# Reading an antibody interface on a bacterial CsbD-like protein

An arginine on one of the target's helices was the most distinctive residue of this site. In the starting model, it met a phenylalanine from the antibody's heavy chain while hydrogen bonding to the backbone of the light chain. The target was a bacterial CsbD-like domain-containing protein, and the binder was an antibody Fv.

Target sequence: MNKDIFQGKWKQLKGEIKQRWADLTDDDIMGIEGKSDKLAGILQEKYGYSREQAEEEVDQFLDLYADESKEKR

Starting Fv: VH: QITLKESGPTLVKPTQTLTLTCTFSGFSLSFSGIGVSWIRQPPGKALEWLALILSNGKTYNNPSLKSRLTVTKDTSKNQVVLTMTNMDPVDTATYYCARLEKHFSFDYWGQGTLVTVSS VL: DIQMTQSPSSLSTSVGDRVTITCRASQGVHYPLAWYQQKPGKAPKLLIYEASTLQSGVASRFSGSGSGTDFTFTISSLQPEDVATYFCQQGLGMPWTFGQGTKLEIK

Structure prediction before any mutation:
Amino acid sequence: MNKDIFQGKWKQLKGEIKQRWADLTDDDIMGIEGKSDKLAGILQEKYGYSREQAEEEVDQFLDLYADESKEKR
Amino acid sequence: QITLKESGPTLVKPTQTLTLTCTFSGFSLSFSGIGVSWIRQPPGKALEWLALILSNGKTYNNPSLKSRLTVTKDTSKNQVVLTMTNMDPVDTATYYCARLEKHFSFDYWGQGTLVTVSS
Amino acid sequence: DIQMTQSPSSLSTSVGDRVTITCRASQGVHYPLAWYQQKPGKAPKLLIYEASTLQSGVASRFSGSGSGTDFTFTISSLQPEDVATYFCQQGLGMPWTFGQGTKLEIK
Repeated sequence: MNKDIFQGKWKQLKGEIKQRWADLTDDDIMGIEGKSDKLAGILQEKYGYSREQAEEEVDQFLDLYADESKEKR
Repeated sequence: QITLKESGPTLVKPTQTLTLTCTFSGFSLSFSGIGVSWIRQPPGKALEWLALILSNGKTYNNPSLKSRLTVTKDTSKNQVVLTMTNMDPVDTATYYCARLEKHFSFDYWGQGTLVTVSS
Repeated sequence: DIQMTQSPSSLSTSVGDRVTITCRASQGVHYPLAWYQQKPGKAPKLLIYEASTLQSGVASRFSGSGSGTDFTFTISSLQPEDVATYFCQQGLGMPWTFGQGTKLEIK
């Protein structure tokens, strides 16, 4: 997982995470603190993913929501 | 106006490798927020998602097909290529390429190409 | 994998009738749920995404509702051009999966 990208985009991604994984509570979201490994851990706990599955889902999500301003020209 | 079109062989023999090309226009994989995916539909059956490629070149494959799938792209030609190894008669289906958007749905589809796997 | 089960498998009804098709997920999906229309020999067309948001250019007689595991697709007043097969799709987890479809006919 790319921790630097996730941390830098946390405010932007928080709403998208809540929309994608609606079983996460507001407390779950706050506990992530912009850290991708914490998101993976909460997905494991709340959605029953294996660690590998949770990490892949987080990676795919982050890759889809990469910074558009740098790529869109 | 956004369009996608699949091209490649319509008849393949068992054990052969299938190569399909998706040529699209009206959008580019230079931008994030979208991807191109391969999806197939066996006659009379449900659609099955196969693979996805994103603008950054990362790919995601349906684990049920193991390592049979390879997806690549040529951004300058607006093309995405699917390679599927060791074809079997059960792989007979209409193969679509489709655009994935940020809400994880497929908003534009090619017309599809029927691929028959038969001796 | 998340299984998507649709009902009914087929439906025959009259122009002007209200049509209801349901989709059930094997686990909670909530928002990333889409509905498609597929006419014979054609590719699917996206009608609804995020469970209830109408795709641009799609007629307002189409709607979606539901959350969690239970979702409903509705045509408020059936038109002749609505003869097609309708599918749901979950976008929550790879592999993304589709319902088996509901074939809609006009009697």

Nothing here was measured in the lab, and all structures and binding effects were predicted by computation. Numbering runs sequentially along each chain rather than following an antibody scheme. Binder residues are labelled heavy or light, and unlabelled residues belong to the target.

The light chain covered that arginine, R20, along with Q19, A22 and D23. The heavy chain lay along the helix carrying Q60, D63, L64 and Y65, and the two chains met over Q60.

## 1. Heavy G33F and light L92W

Predicted affinity decreased when heavy G33F and light L92W were combined, so the start remained the running best. Heavy G33 in CDR-H1 had formed a main-chain hydrogen bond with L64. Light L92 in CDR-L3 had rested against R20 and Y47, with its backbone bonded to R20. The variant could not be placed reliably. Either large ring may have crowded a close backbone approach.

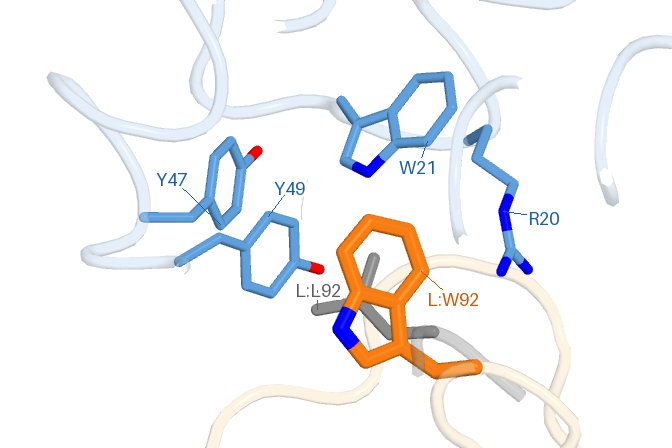
Light L92W near R20, W21, Y47 and Y49, with the old side chain gray, the new one orange and target residues blue. Throughout, dashed lines are the polar contacts of just the one model drawn; the text goes by what most predictions agree on, which may be fewer bonds.

## 2. Light W96H

Light W96H left the modelled interface about as good as before and was not kept. The CDR-L3 tryptophan had leaned on Q60, whereas histidine hydrogen bonded to it. Heavy L52 also gained contact with Q60, and light M94 with E56. These gains plausibly offset the loss of the larger ring.

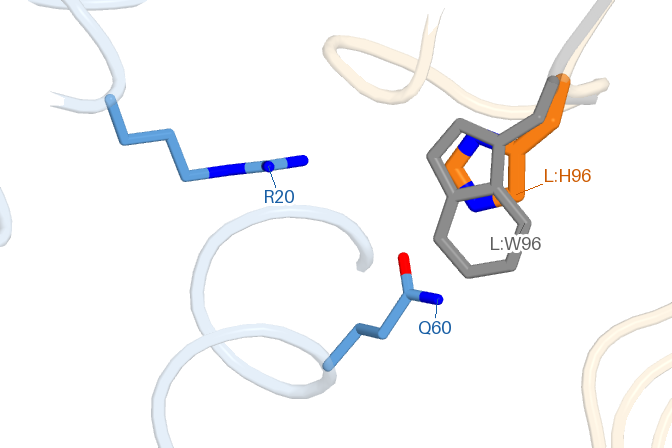
Light W96H beside target R20 and Q60.

## 3. Light G93L

With light G93L, predicted affinity increased greatly, and this variant became the running best. The CDR-L3 glycine had only grazed R20, Y49 and E57. Leucine settled against Y49 and E57, while light M94 gained contact with E56 and light L92 lost Y47. The likely explanation is that leucine filled unused space, burying its nonpolar surface against the tyrosine ring and the glutamate's methylene groups.

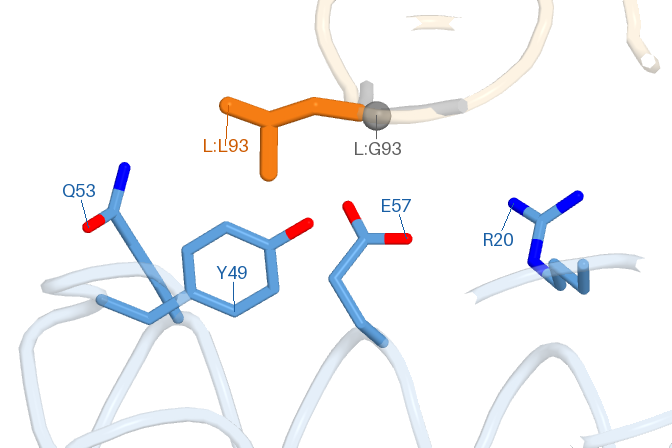
Light G93L among target R20, Y49, Q53 and E57.

## 4. Light Y31F and light L92D

Pairing light Y31F with light L92D made the modelled interface deteriorate sharply, and both were discarded. Light Y31 in CDR-L1 had contacted Q19, and light L92 had held R20 through packing and a backbone hydrogen bond. No trustworthy pose emerged. Aspartate near arginine can look attractive, but burying a charge in place of leucine may have been costly. The missing tyrosine hydroxyl could also have contributed.

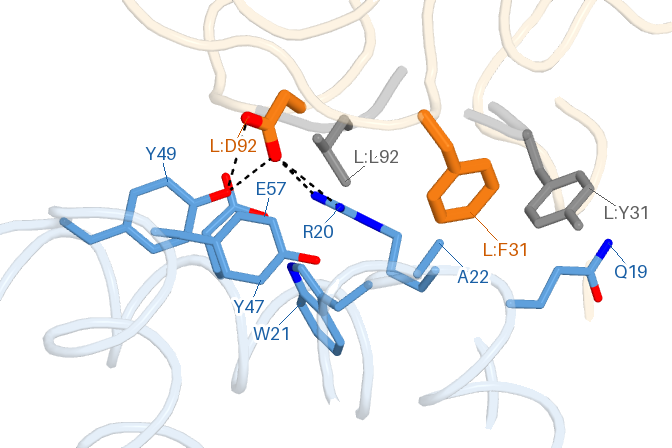
Light L92D and Y31F with target Q19, R20, W21, A22, Y47, Y49 and E57.

## 5. Heavy L54F and light Y31T

Heavy L54F plus light Y31T decreased predicted affinity, leaving the running best in place. In CDR-H2, leucine's contact with D63 gave way to phenylalanine's contact with L64. The short threonine lost the tyrosine's hold on Q19. Also gone were the heavy G33 bond to L64, the heavy K58 salt bridge to D59 and heavy Y60 packing with E56, suggesting a wider shift that either mutation could have caused.

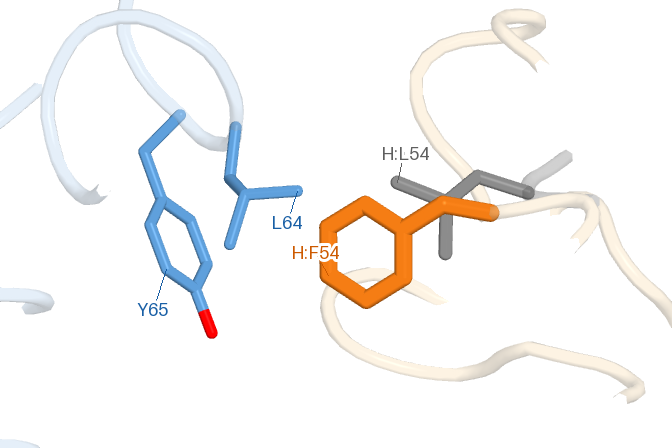
Heavy L54F near target L64 and Y65, with the old binder laid onto the new pose.

## 6. Heavy S30E and heavy E101T

The modelled interface improved with heavy S30E and heavy E101T, and both were carried forward. Heavy S30 in CDR-H1 had brushed E71, and glutamate found no lasting partner. Heavy position 101 in CDR-H3 stayed at the fringe of L64. The only gain was light M94 packing against E57, so the contacts did not readily explain the result or show which mutation mattered.

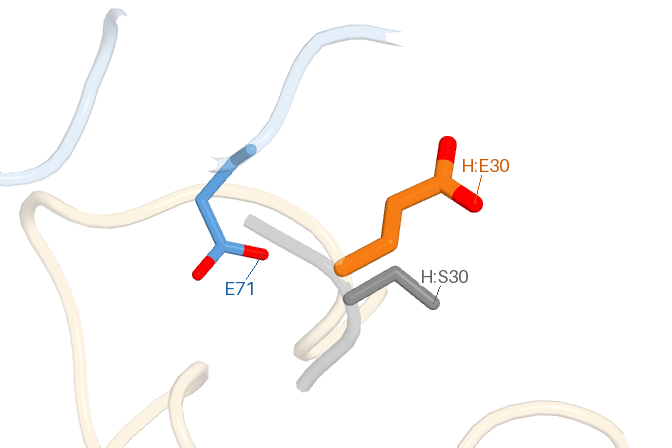
Heavy S30E and target E71.

## 7. Heavy L54R

Predicted affinity held roughly steady with heavy L54R, which was not adopted. Leucine had lain against D63, while arginine packed with Q60 and hydrogen bonded to it. Heavy K58 and heavy Y60 picked up D59. However, heavy G33 lost its bond to L64, heavy L52 left Q60, and heavy Y60 lost its bond to the Q60 backbone. The exchange apparently balanced out.

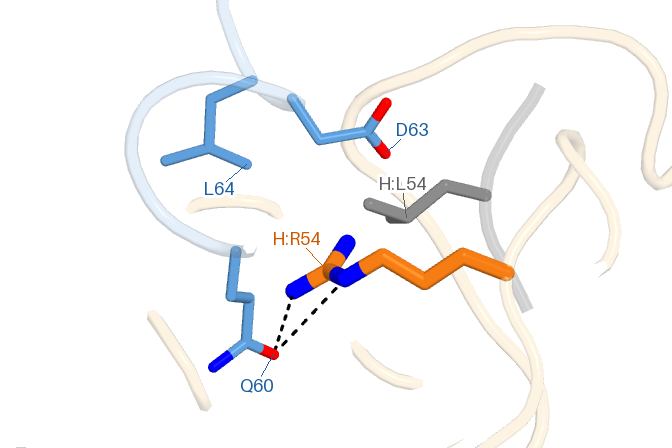
Heavy L54R alongside target Q60, D63 and L64.

## 8. Light H30D and light L92Y

Light H30D with light L92Y brought a large decrease in predicted affinity, and neither was retained. Light H30 in CDR-L1 had touched A22 and hydrogen bonded to D23, while light L92 had engaged R20. The new binding geometry was too uncertain to read. Repulsion between the new aspartate and D23 was one plausible cause, and crowding of R20 by tyrosine was another.

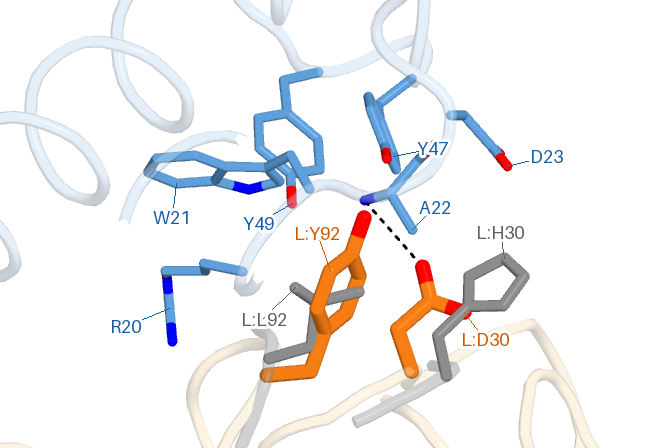
Light L92Y and H30D with target R20, W21, A22, D23, Y47 and Y49.

## 9. Heavy K102G

On its own, heavy K102G caused the modelled interface to deteriorate, so lysine stayed. This CDR-H3 side chain had lain along Y65 and formed a salt bridge with E68. Glycine preserved only the backbone hydrogen bond to Y65, and heavy F104 lost contact with F61. Lysine probably suited this spot by offering both a long carbon chain and a charged tip, although added loop flexibility may also have hurt.

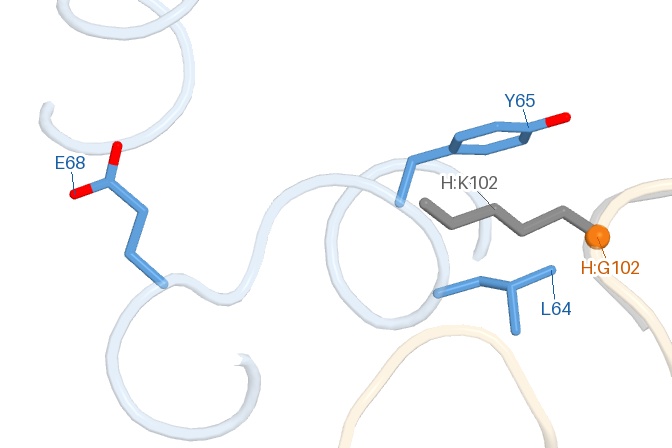
Heavy K102G near target L64, Y65 and E68.

## 10. Heavy I34V and light W96R

Heavy I34V and light W96R together increased predicted affinity, giving a new running best. Heavy position 34 in CDR-H1 hardly reached L64 with either side chain. Where tryptophan had simply packed against Q60, light R96 hydrogen bonded to it and formed a salt bridge with E57, at the price of approaching the positive R20.

Heavy L54 and heavy F104 gained contact with Q60. Meanwhile, heavy Y60 lost hydrogen bonds to D63 and the Q60 backbone, and heavy F104 left Y65. The arginine's polar contacts offered the most visible explanation, but neither mutation was tested alone.

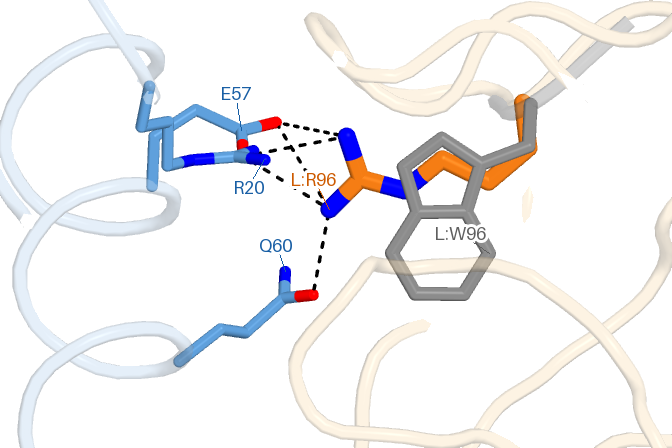
Light W96R with target R20, E57 and Q60.

## 11. Heavy L52P and heavy Y60F

The modelled interface deteriorated under heavy L52P and heavy Y60F, and this CDR-H2 pair was dropped. Both original residues had pressed against Q60. Proline scarcely reached it, and phenylalanine retained only E56. Light L93 also lost E57. New contacts with Y49, D63 and L64 evidently did not compensate. Looser packing around Q60, or strain from the proline, may have been responsible.

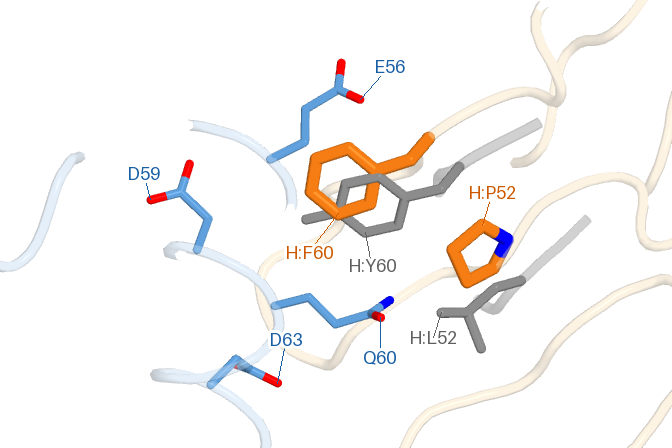
Heavy Y60F and L52P near target E56, D59, Q60 and D63.

## 12. Heavy F104Y

Adding a hydroxyl through heavy F104Y decreased predicted affinity, and the running best was unchanged. The CDR-H3 ring still sat among R20, Q60 and L64. Around it, heavy Y60 lost Q60 and heavy K102 lost Y65, although heavy L100 and light M94 gained packing. The hydroxyl made no hydrogen bond to the target, so it may have been buried without a partner or nudged its neighbours aside.

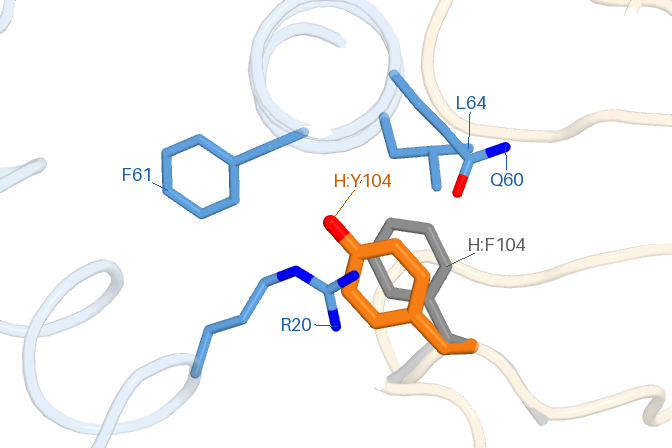
Heavy F104Y among target R20, Q60, F61 and L64.

## 13. Heavy G35L and heavy K102F

Heavy G35L combined with heavy K102F made the modelled interface deteriorate severely, and both were rejected. Leucine in CDR-H1 pressed on L64, which glycine had only skimmed. Phenylalanine kept lysine's contacts with L64 and Y65 and added E71, K72 and R73. Hydrogen bonds to D63 appeared too, but heavy L54 lost L64, heavy Y60 lost Q60 and light H30 lost A22. The added bulk may have unseated the central packing, a reminder that extra contacts need not mean a better fit.

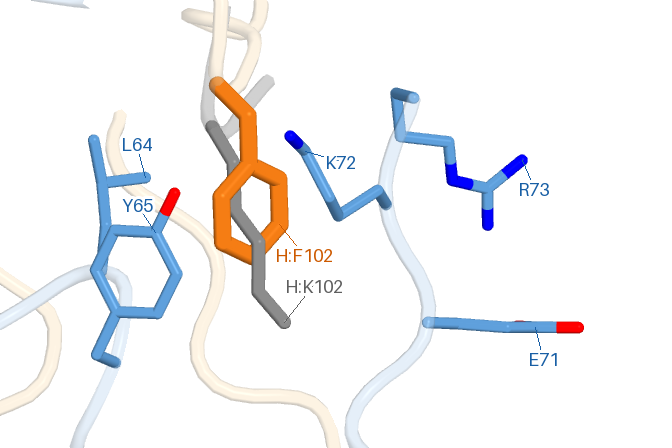
Heavy K102F with target L64, Y65, E71, K72 and R73.

## 14. Heavy K102G and light Y31R

Predicted affinity was essentially unchanged by heavy K102G with light Y31R, so the running best stood. Glycine gave up lysine's packing with L64 and Y65. Light R31 lost the tyrosine's A22 contact but hydrogen bonded to Q19 and formed a salt bridge with E16. Nearby, light H30 and light E50 lost their bonds to D23 and Q19, respectively.

Arginine may have offset the glycine penalty seen in variant 9. Alternatively, that penalty may have shrunk, since heavy K102 no longer paired with E68 in the running best.

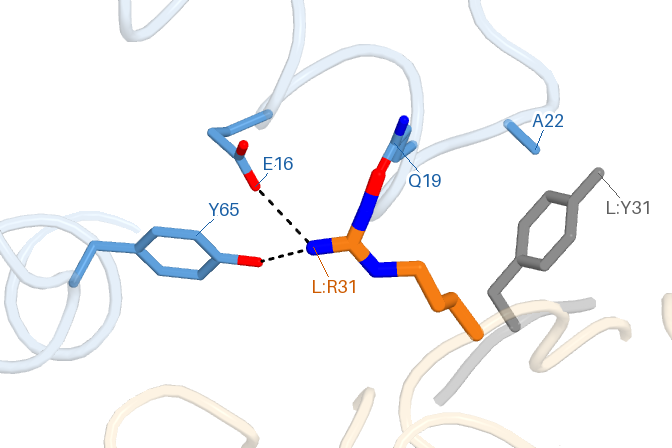
Light Y31R near target E16, Q19, A22 and Y65.

## 15. Heavy S32D and heavy L52V

With heavy S32D and heavy L52V, the modelled interface stayed about level, and neither was kept. Aspartate in CDR-H1 lost serine's hydrogen bond to the A66 backbone, and the shorter valine largely withdrew from Q60. Heavy K102 also lost Y65. Fresh packing elsewhere against E56, D63 and L64 may have made up the difference.

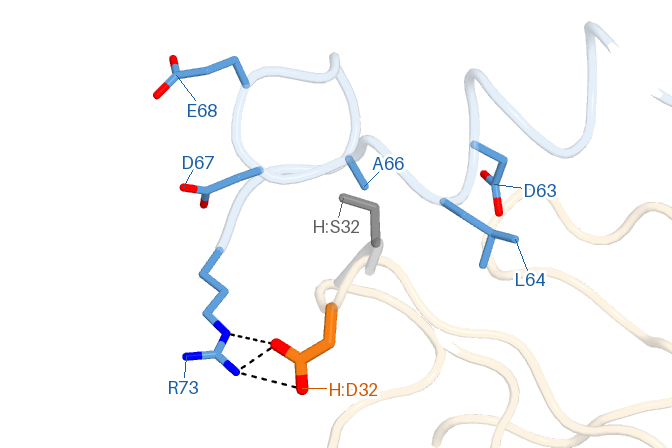
Heavy S32D with target D63, L64, A66, D67, E68 and R73.

## 16. Heavy N56S

Heavy N56S made no appreciable difference to predicted affinity and was not carried forward. Asparagine and serine both hydrogen bonded to D63 from CDR-H2, suggesting that either small polar side chain could do the job.

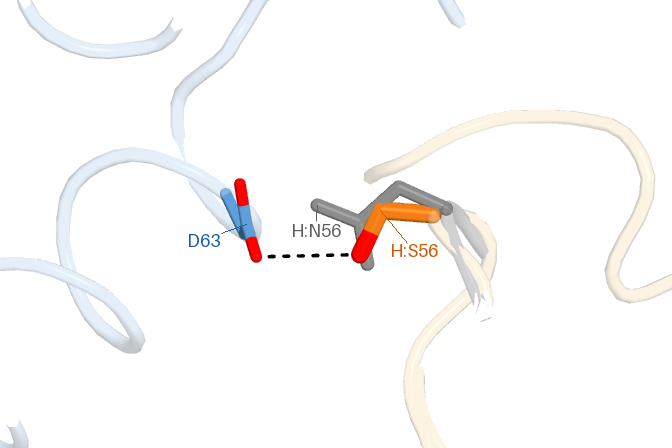
Heavy N56S beside target D63.

## The best design and what the predictions favored

Variant 10 was the best overall, with a large increase in predicted affinity over the start and a confidently modelled interface. It carried heavy S30E, I34V and E101T, together with light G93L and W96R.

Final Fv: VH: QITLKESGPTLVKPTQTLTLTCTFSGFSLEFSGVGVSWIRQPPGKALEWLALILSNGKTYNNPSLKSRLTVTKDTSKNQVVLTMTNMDPVDTATYYCARLTKHFSFDYWGQGTLVTVSS VL: DIQMTQSPSSLSTSVGDRVTITCRASQGVHYPLAWYQQKPGKAPKLLIYEASTLQSGVASRFSGSGSGTDFTFTISSLQPEDVATYFCQQGLLMPRTFGQGTKLEIK

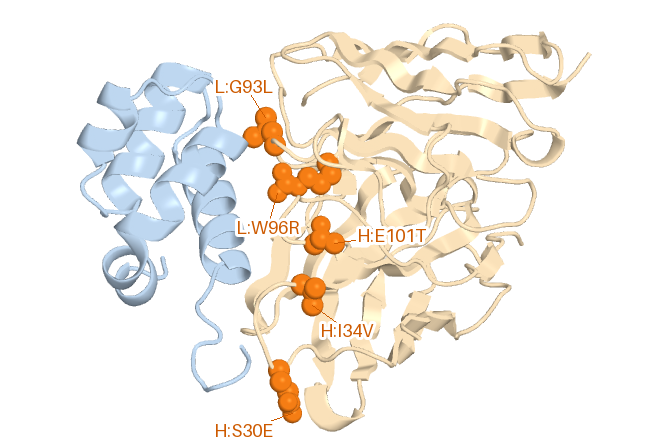
The final complex, with the target pale blue, the binder pale orange and side chains that differ from the start as orange spheres.

The predictions favored a CDR-L3 that fitted closely around R20, Y49 and E57. The clearest preference was for leucine over glycine at light 93, providing nonpolar bulk against Y49, Q53 and E57. Backbone hydrogen bonds from light G91 and light L92 to R20, and from light M94 to E57, anchored the loop. Light 96 accepted polar partners for Q60, and arginine there also reached E57, though its gain came jointly with heavy I34V.

On the heavy chain, the models preferred phenylalanine to tyrosine at 104, between R20, Q60 and L64, and a long lysine at 102 against L64 and Y65. Heavy L52, L54 and Y60 completed the packing around Q60. Heavy 56 took either asparagine or serine opposite D63, and heavy 32 appeared tolerant.

The predictions argued against enlarging heavy G33 or G35, replacing light L92 with an aromatic or acidic residue, placing an acid at light 30 beside D23, or putting proline at heavy 52. Each of those warnings came from paired mutations, so they remain tentative. Overall, the models favored filling the open space beside Y49 while preserving the close fit around R20, Q60 and L64.